Substitutions in a minibinder for a Chloroflexota FeS-binding protein

The target is an FeS-binding protein from Chloroflexota: MSFLYGGPMSTHQLVRLTYPSNLLRVPVINQLIKEFDITVNILRAQIDAQNGWIDIELSGNMHIVEEAIQWLQNQGVKVEFIKE

The starting binder is: SEEARKKKEEIMERIRKIKEEYGEKLPLVKQLADAMLEQLESMPDEEAAGGHGEQDLEILEAIINN

In silico complex, binder last:
């Protein structure tokens, strides 16, 4: 019996990640991609030696994207939800 | 296709060179390059060689040319 219209929906969530200085050398985005079945699309960034923010689009299953965002916050990254 | 595979490899090599040249001075560039390479390697060649890979390169080049 084929699956009809009840599965999890895909989502595209735009966020700005701001890194505290102690996380600049921690591979947070690489860990994110390895831990979660999502695609990260990098849109814009402002990066220098001591500071950085990155705008990304997280794409995938809505539940998994939500878990990934919570995980980012738990790492200490500031996560701001942004709109186009 | 073989053309897409070669283009994907060229894009990834350019990202690696940016990582090697700028990654120590700009740790977030290293982090972005690592994430980009991880995703590009695992995606189909046509997708990596198309808009996604070209966009990744464009972003890194914009950061280092600032």
């Amino acid at each position: 019996m084929s699956f009809l219209y009840g599965g999890p929906m895909s989502t595209h969530q735009l966020v700005r990640l701001t890194y505290p200085s102690n996380l600049l050398r921690v591979p947070v985005i690489n860990q994110l991609i390895k831990e979660f079945d999502i695609t990260v699309n990098i849109l814009r960034a402002q990066i220098d030696a001591q500071n950085g923010w990155i705008d990304i689009e997280l794409s995938g299953n809505m539940h998994i994207v939500e878990e990934a965002i919570q995980w980012l916050q738990n790492q200490g990254v500031k996560v701001e939800f942004i709109k186009e | 296709s073989e053309e897409a595979r070669k283009k994907k490899e060229e894009i990834m090599e350019r990202i690696r060179k940016i990582k090697e040249e700028y990654g120590e001075k700009l740790p977030l560039v290293k982090q972005l390059a690592d994430a980009m390479l991880e995703q590009l390697e695992s995606m189909p060649d046509e997708e990596a060689a198309g808009g996604h890979g070209e966009q990744d390169l464009e972003i890194l080049e914009a950061i280092i040319n600032n």

All structures and binding effects described here are computed predictions, and none has been measured.

Problem: Binder Gln39, in helix 2, lies against target Ile33, Thr39 and Val40 and hydrogen-bonds to the Val40 backbone. Does Gln39→Arg help or hurt?

Solution: It hurts predicted binding, so the starting design remains the incumbent, the best so far. Arginine only grazes target Val40 and loses the hydrogen bond, probably because it is too long for the site.

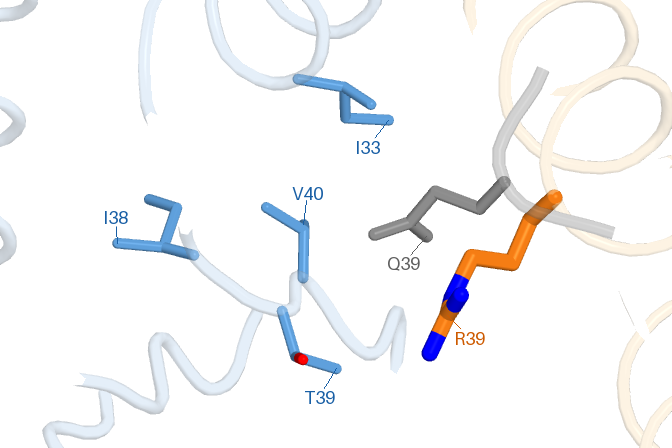
Gln39→Arg, with the old side chain gray, the new one orange, and target Ile33, Thr39 and Val40 blue. These views use one predicted model apiece and draw its polar contacts as dashes; the text counts only contacts that most of the models share.

Problem: Does Gln39→Asn, at the same site, make this binder stickier to the target?

Solution: Yes, it is predicted to be stickier, and this mutant becomes the incumbent. Asparagine gives up the packing but keeps the bond to target Val40, while binder Leu26 and Val29 gain contacts with target Ala49 and Ile47, respectively. The shorter amide may let the helix settle better.

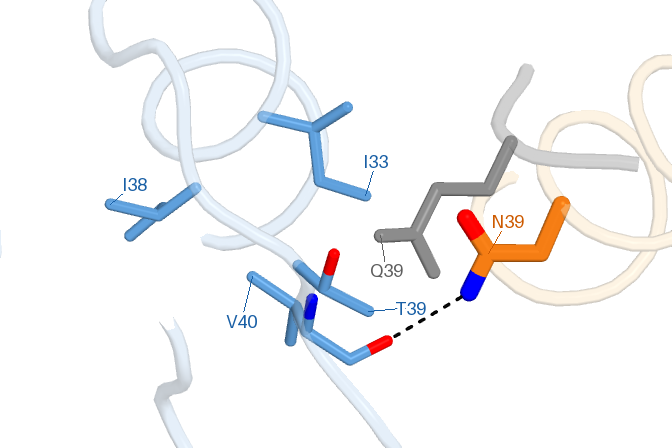
Gln39→Asn beside target Ile33, Thr39 and Val40.

Problem: Binder Lys25 grazes target Ala49, binder Pro27 rests on target Leu24 and Arg25, and binder Asn39 bonds to target Val40. Are Lys25→Arg, Pro27→Asn and Asn39→Glu together harmful or helpful to the complex?

Solution: Very harmful in the prediction, which finds no reliable binding arrangement. Losing proline's rigidity or the amide's hydrogen-bond donor could be responsible, but the effects cannot be separated.

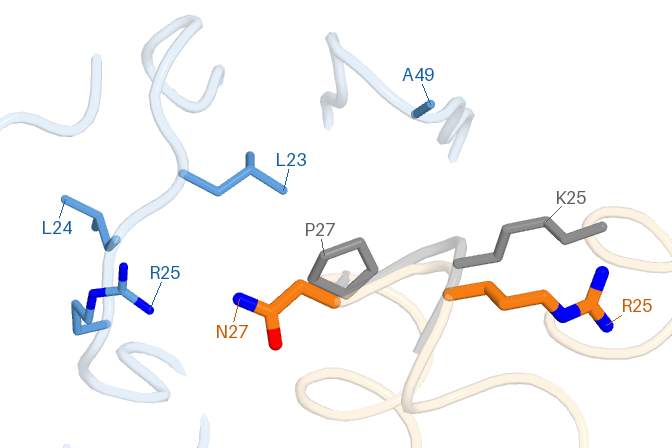
Pro27→Asn and Lys25→Arg near target Leu24, Arg25 and Ala49.

Problem: Binder Pro27 meets target Leu24 and Arg25. Binder Gln31 hydrogen-bonds to target Tyr19 and the backbone of Val26, Val28 and Ile29, and binder Leu32 touches target Ile42 and Ile54. Do Pro27→Met, Gln31→Phe and Leu32→Met strengthen or weaken the complex?

Solution: They are predicted to weaken it greatly, leaving the binder's placement uncertain. Phenylalanine cannot make glutamine's hydrogen bonds, though any of the three may contribute.

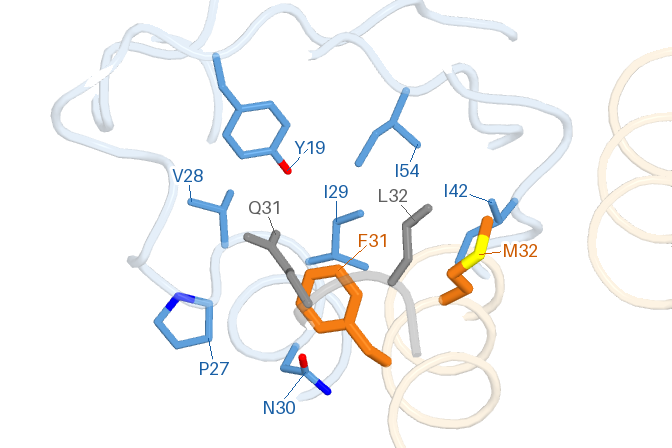
Gln31→Phe and Leu32→Met overlaid on the incumbent's pose, near target Tyr19, Ile29 and Ile42.

Problem: Binder Ala35 sits against target Ile29. Would Ala35→Lys be a step backward?

Solution: Yes, predicted binding worsens sharply, and no dependable complex emerges. A long, charged side chain probably cannot fit this hydrophobic patch.

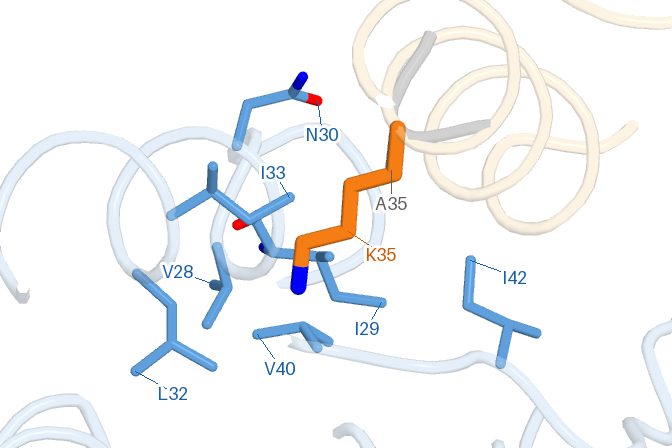
Ala35→Lys overlaid on the incumbent's pose, near target Ile29, Ile33 and Ile42.

Problem: Binder Leu28 nestles among target Tyr19, Leu24, Ile47 and Gly52. Does Leu28→Glu help or hurt?

Solution: It hurts badly in the model, which cannot place the binder with confidence. Burying a carboxylate in this largely nonpolar pocket is likely costly.

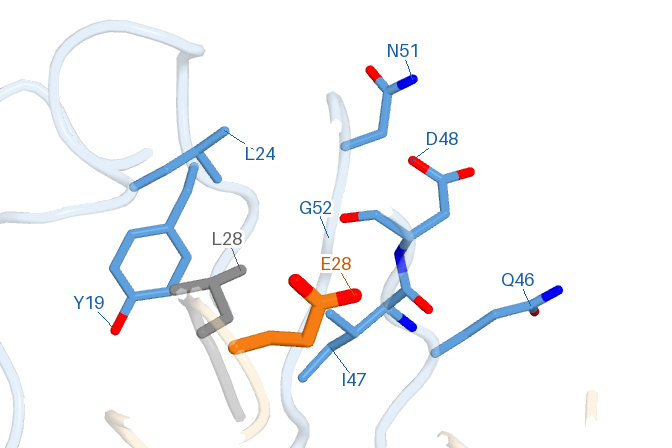
Leu28→Glu overlaid on the incumbent's pose, near target Tyr19, Leu24 and Ile47.

Problem: Binder Leu32 contacts target Ile42 and Ile54. Does Leu32→Trp make the binder stickier?

Solution: No, it is predicted to be far less sticky, with no clear docking position. The bulky indole probably lacks room against the target's strands.

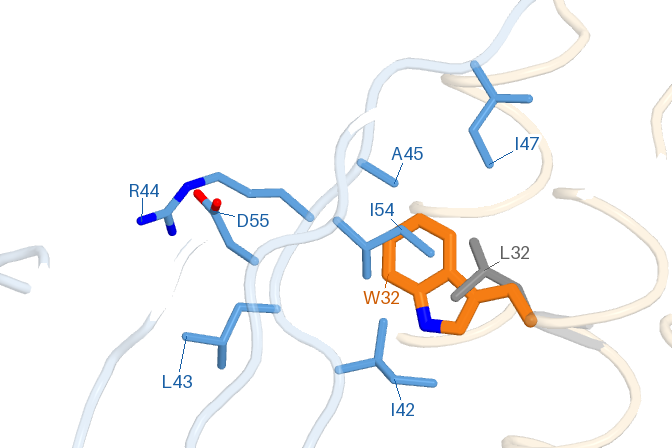
Leu32→Trp overlaid on the incumbent's pose, near target Ile42, Ile47 and Ile54.

Problem: Binder Ala35 touches target Ile29, binder Glu38 skims target Asn30 and Ile33, and binder Asn39 bonds to target Val40. Are Ala35→Ile, Glu38→Asp and Asn39→Gln harmful or helpful?

Solution: Harmful, as computed. Isoleucine reaches target Ile29, Ile33 and Ile42, aspartate makes no lasting contact, and glutamine keeps the backbone bond. The contacts that binder Leu26 and Val29 gained earlier disappear, so undoing Gln39→Asn may explain part of the loss.

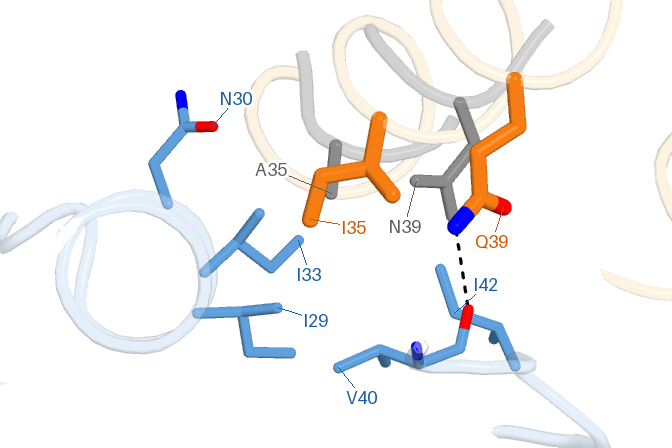
Ala35→Ile and Asn39→Gln beside target Ile29, Ile33, Val40 and Ile42.

Problem: Binder Leu28 fills the pocket by target Tyr19. In helix 3, binder Ile59 touches target Ile42, Leu43 and Arg44, and binder Ile63 touches target Ile47. Do Leu28→Val, Ile59→Glu and Ile63→Leu strengthen or weaken the complex?

Solution: They weaken the modelled complex severely, leaving its geometry unresolved. Putting a charge into the hydrophobic contact at binder position 59 is one plausible cause.

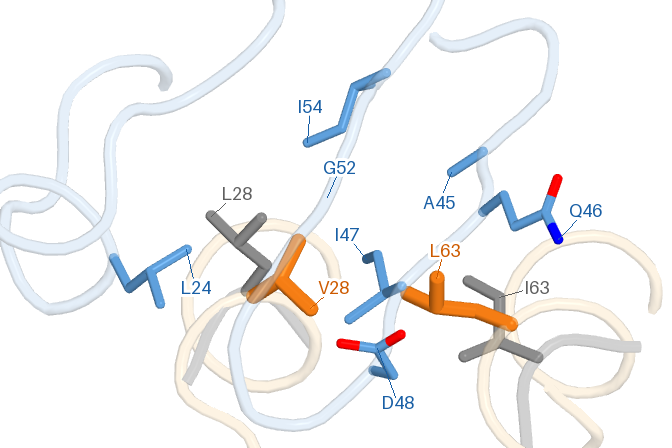
Leu28→Val and Ile63→Leu overlaid on the incumbent's pose, near target Leu24, Ala45 and Ile47.

Problem: Binder Lys30 has no stable target contact, binder Ala35 touches target Ile29, and binder Ile59 lies along target Ile42, Leu43 and Arg44. Would Lys30→Ala, Ala35→Val and Ile59→Val be a step backward?

Solution: No, they are a predicted step forward, and all three enter the incumbent. Binder Val35 spans target Ile29, Ile33 and Ile42, binder Val59 keeps only target Arg44, and binder Ala30 stays off the interface. Contacts with target Leu24 and Ala49 are lost. Fuller packing at position 35 may outweigh this, though this mutant alone cannot show it.

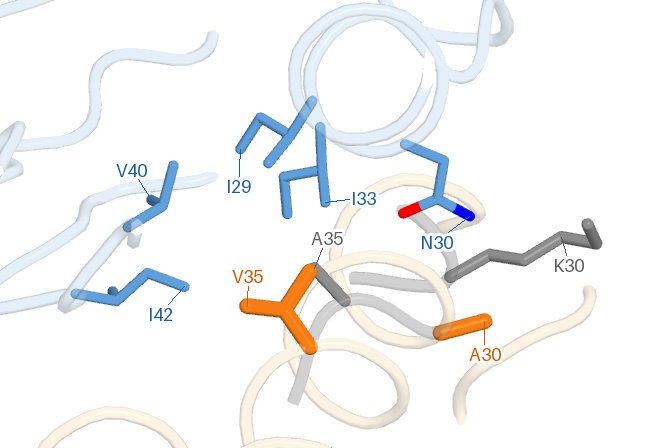
Ala35→Val and Lys30→Ala with target Ile29, Ile33 and Ile42.

Problem: Binder Val35 now covers target Ile29, Ile33 and Ile42 close to binder Leu28, which touches target Tyr19 and Ile47. Binder Val59 touches target Arg44, and binder Glu58 has no steady partner. Do Leu28→Val, Glu58→Gln and Val59→Glu help or hurt?

Solution: They hurt predicted binding greatly. Binder Glu59 gains a hydrogen bond to the target Ala45 backbone, and binder His52 one to target Asn41. However, binder Val28 loses target Tyr19, binder Gln31 its bond to target Val26, and binder Ile63 its contact with target Ile47. The new bonds apparently cannot compensate.

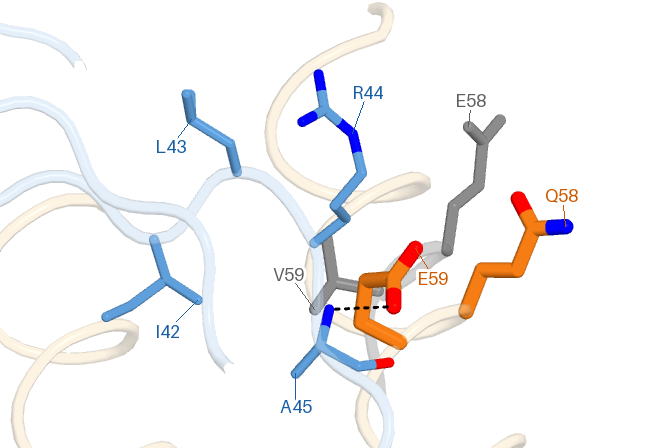
Val59→Glu and Glu58→Gln with target Leu43, Arg44 and Ala45.

Problem: Binder Val35 presses against target Ile29, Ile33 and Ile42. Does Val35→Ala make the binder stickier?

Solution: No, less sticky in the model. Alanine scarcely reaches those isoleucines. This reversal isolates valine's contribution and suggests that its branched side chain helps by filling the patch.

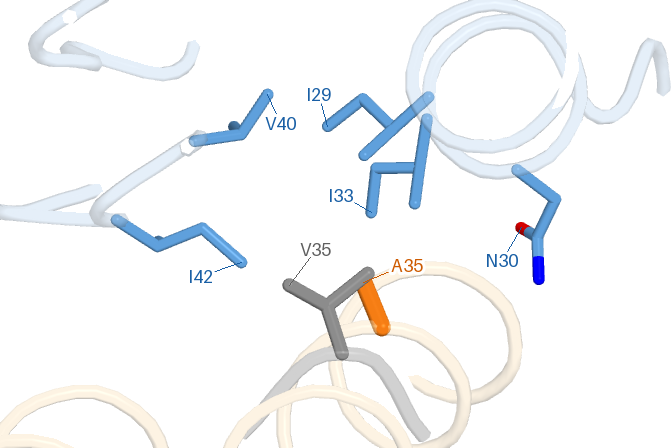
Val35→Ala beside target Ile29, Ile33 and Ile42.

Problem: Binder Gln31 hydrogen-bonds to the backbone of target Val26, Val28 and Ile29. Is Gln31→Trp harmful or helpful?

Solution: Harmful, by prediction. Tryptophan lies against target Arg25, Val26 and Pro27, and its backbone bonds to target Asn30, but glutamine's bonds vanish. Added surface seems a poor exchange for them.

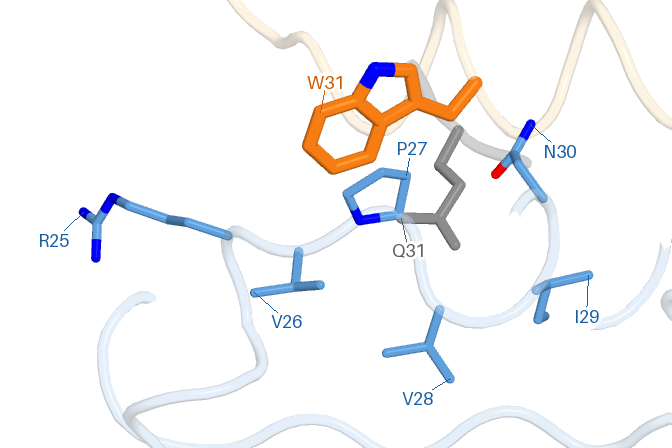
Gln31→Trp beside target Arg25, Val26, Pro27 and Asn30.

Problem: Does Gln31→Lys, replacing the same backbone-binding amide, strengthen or weaken the complex?

Solution: It is expected to weaken it greatly, and no trustworthy arrangement appears. Lysine can donate hydrogen bonds but cannot accept them, and this site probably needs both.

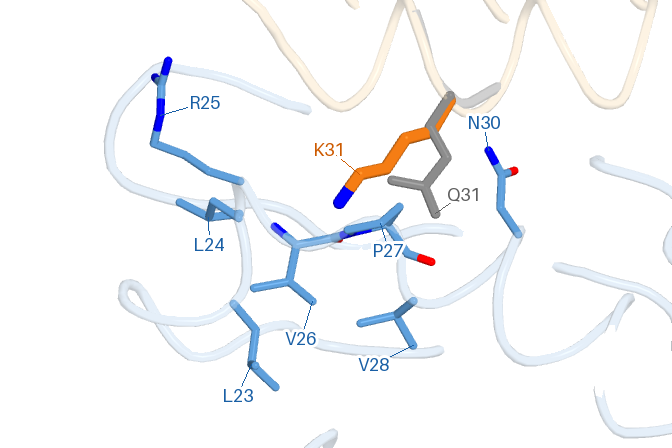
Gln31→Lys overlaid on the incumbent's pose, near target Val26, Pro27 and Val28.

Problem: Binder Ile63 rests on target Ala45 and Ile47. Would Ile63→Trp be a step backward?

Solution: Yes, computed binding becomes far worse. Tryptophan keeps target Ile47 but loses Ala45, suggesting that the large ring sits poorly against this strand.

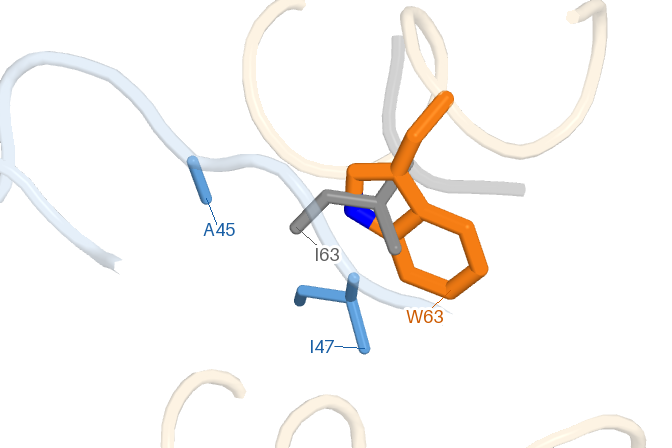
Ile63→Trp beside target Ala45 and Ile47.

Problem: Besides its backbone bonds, binder Gln31 touches target Pro27 and Ile29. Does Gln31→Leu help or hurt?

Solution: It hurts severely in the prediction, with no settled binding position. Leucine is similar in size but nonpolar, so it likely leaves the target's backbone groups without partners.

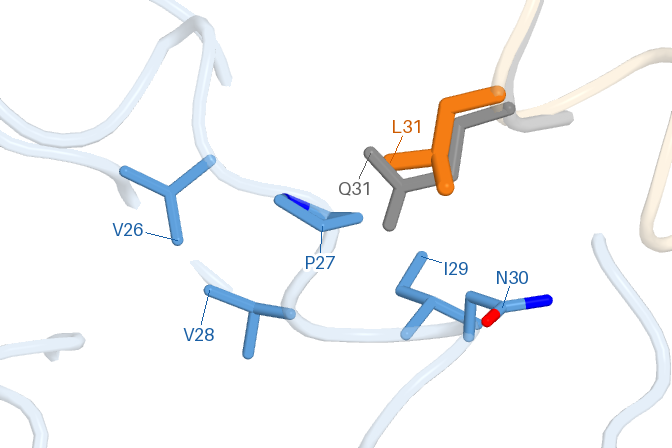
Gln31→Leu overlaid on the incumbent's pose, near target Val26, Val28 and Ile29.

Problem: Binder Leu28 touches target Tyr19 and Ile47, while binder Lys25 and Asn66 make no persistent contact. Do Lys25→Glu, Leu28→Lys and Asn66→Glu make the binder stickier?

Solution: No, far less sticky as modelled, and the docking is uncertain. Charge in the pocket is the likeliest cause, echoing Leu28→Glu, although it is not isolated here.

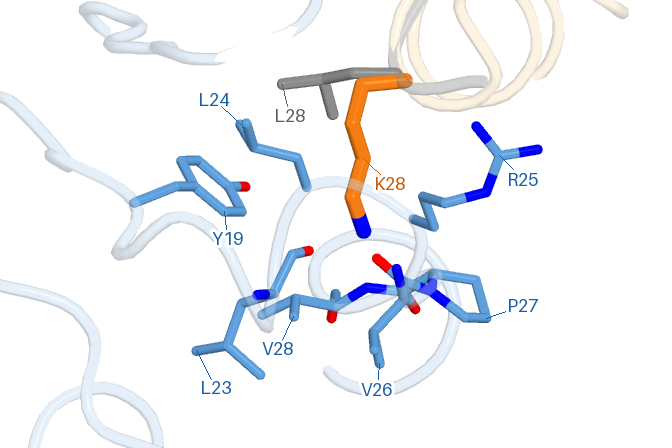
Leu28→Lys overlaid on the incumbent's pose, near target Tyr19 and Leu24.

Problem: Binder Val29 leans on target Ile47. Is Val29→Leu harmful or helpful?

Solution: Helpful, by prediction, and this mutant becomes the incumbent. Leucine only brushes target Ile47, so the contacts do not explain the gain. Its stronger preference for helices might play a part.

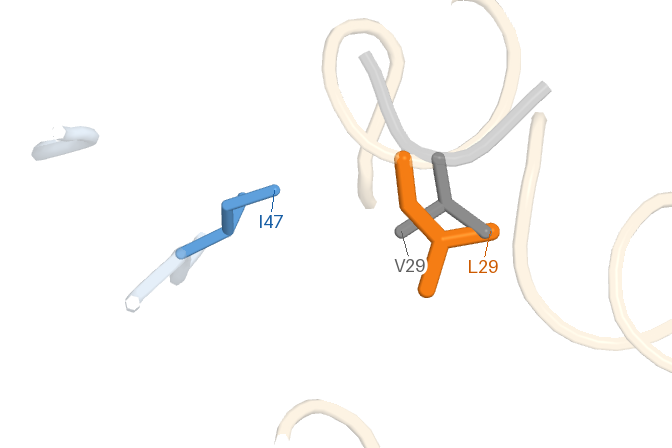
Val29→Leu beside target Ile47.

Problem: Binder Leu28 now contacts target Tyr19, Ile47 and Gly52. Does Leu28→Val alone strengthen or weaken the complex?

Solution: It does neither appreciably in the model, so the incumbent keeps leucine. Valine touches target Tyr19, Leu24 and Ile47, and the pocket seems to accept either side chain. The earlier losses involving Leu28→Val therefore probably stem from its companions, which include Glu59 both times, although the backgrounds differ.

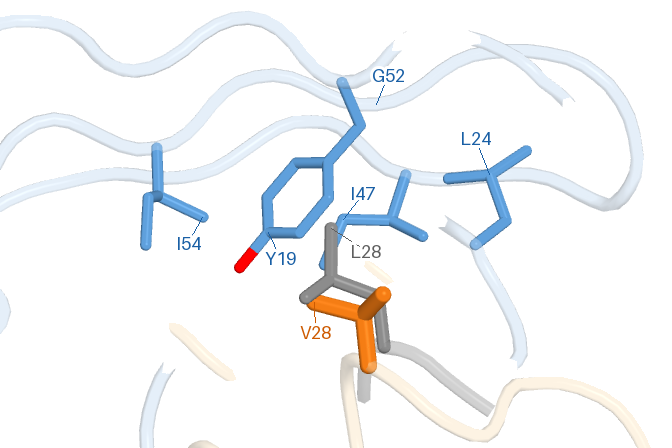
Leu28→Val among target Tyr19, Leu24, Ile47 and Gly52.

The best design overall carries Val29→Leu, Lys30→Ala, Ala35→Val, Gln39→Asn and Ile59→Val. It is predicted to bind far better than the start, with a confidently modelled interface.

Its sequence is: SEEARKKKEEIMERIRKIKEEYGEKLPLLAQLADVMLENLESMPDEEAAGGHGEQDLEVLEAIINN

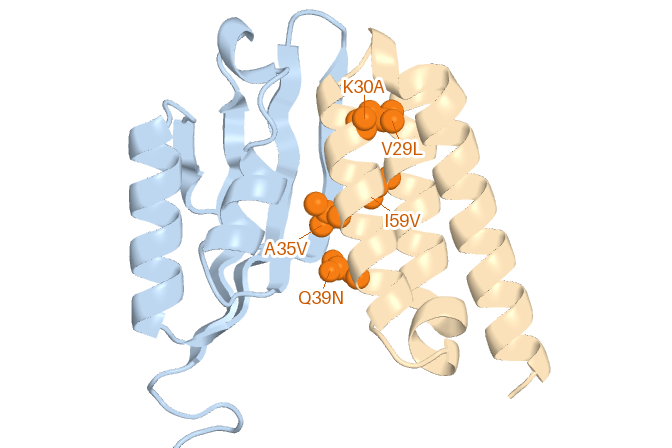
The whole final complex, with the target pale blue, the binder pale orange and the side chains that differ from the start as orange spheres.

The predictions favor a binder whose helix 2 combines amides that bond to the target's backbone with modestly sized aliphatic side chains. Binder Gln31 bonds to target Val26, Val28 and Ile29 and outperforms every replacement tried. Binder position 39 bonds to target Val40 and does better with asparagine than with glutamine or arginine.

For packing, the predictions favor leucine or valine at binder position 28, against target Tyr19 and Ile47, leucine at 32, against target Ile42 and Ile54, and valine at 35, against target Ile29, Ile33 and Ile42. Leucine is preferred to valine at binder position 29, for unclear reasons. Helix 3 adds binder Val59 against target Arg44 and binder Ile63 against target Ala45 and Ile47. The predictions disfavor charge at binder positions 28 and 35, and probably 59, along with tryptophan at 32 or 63 and loss of the amide at 31.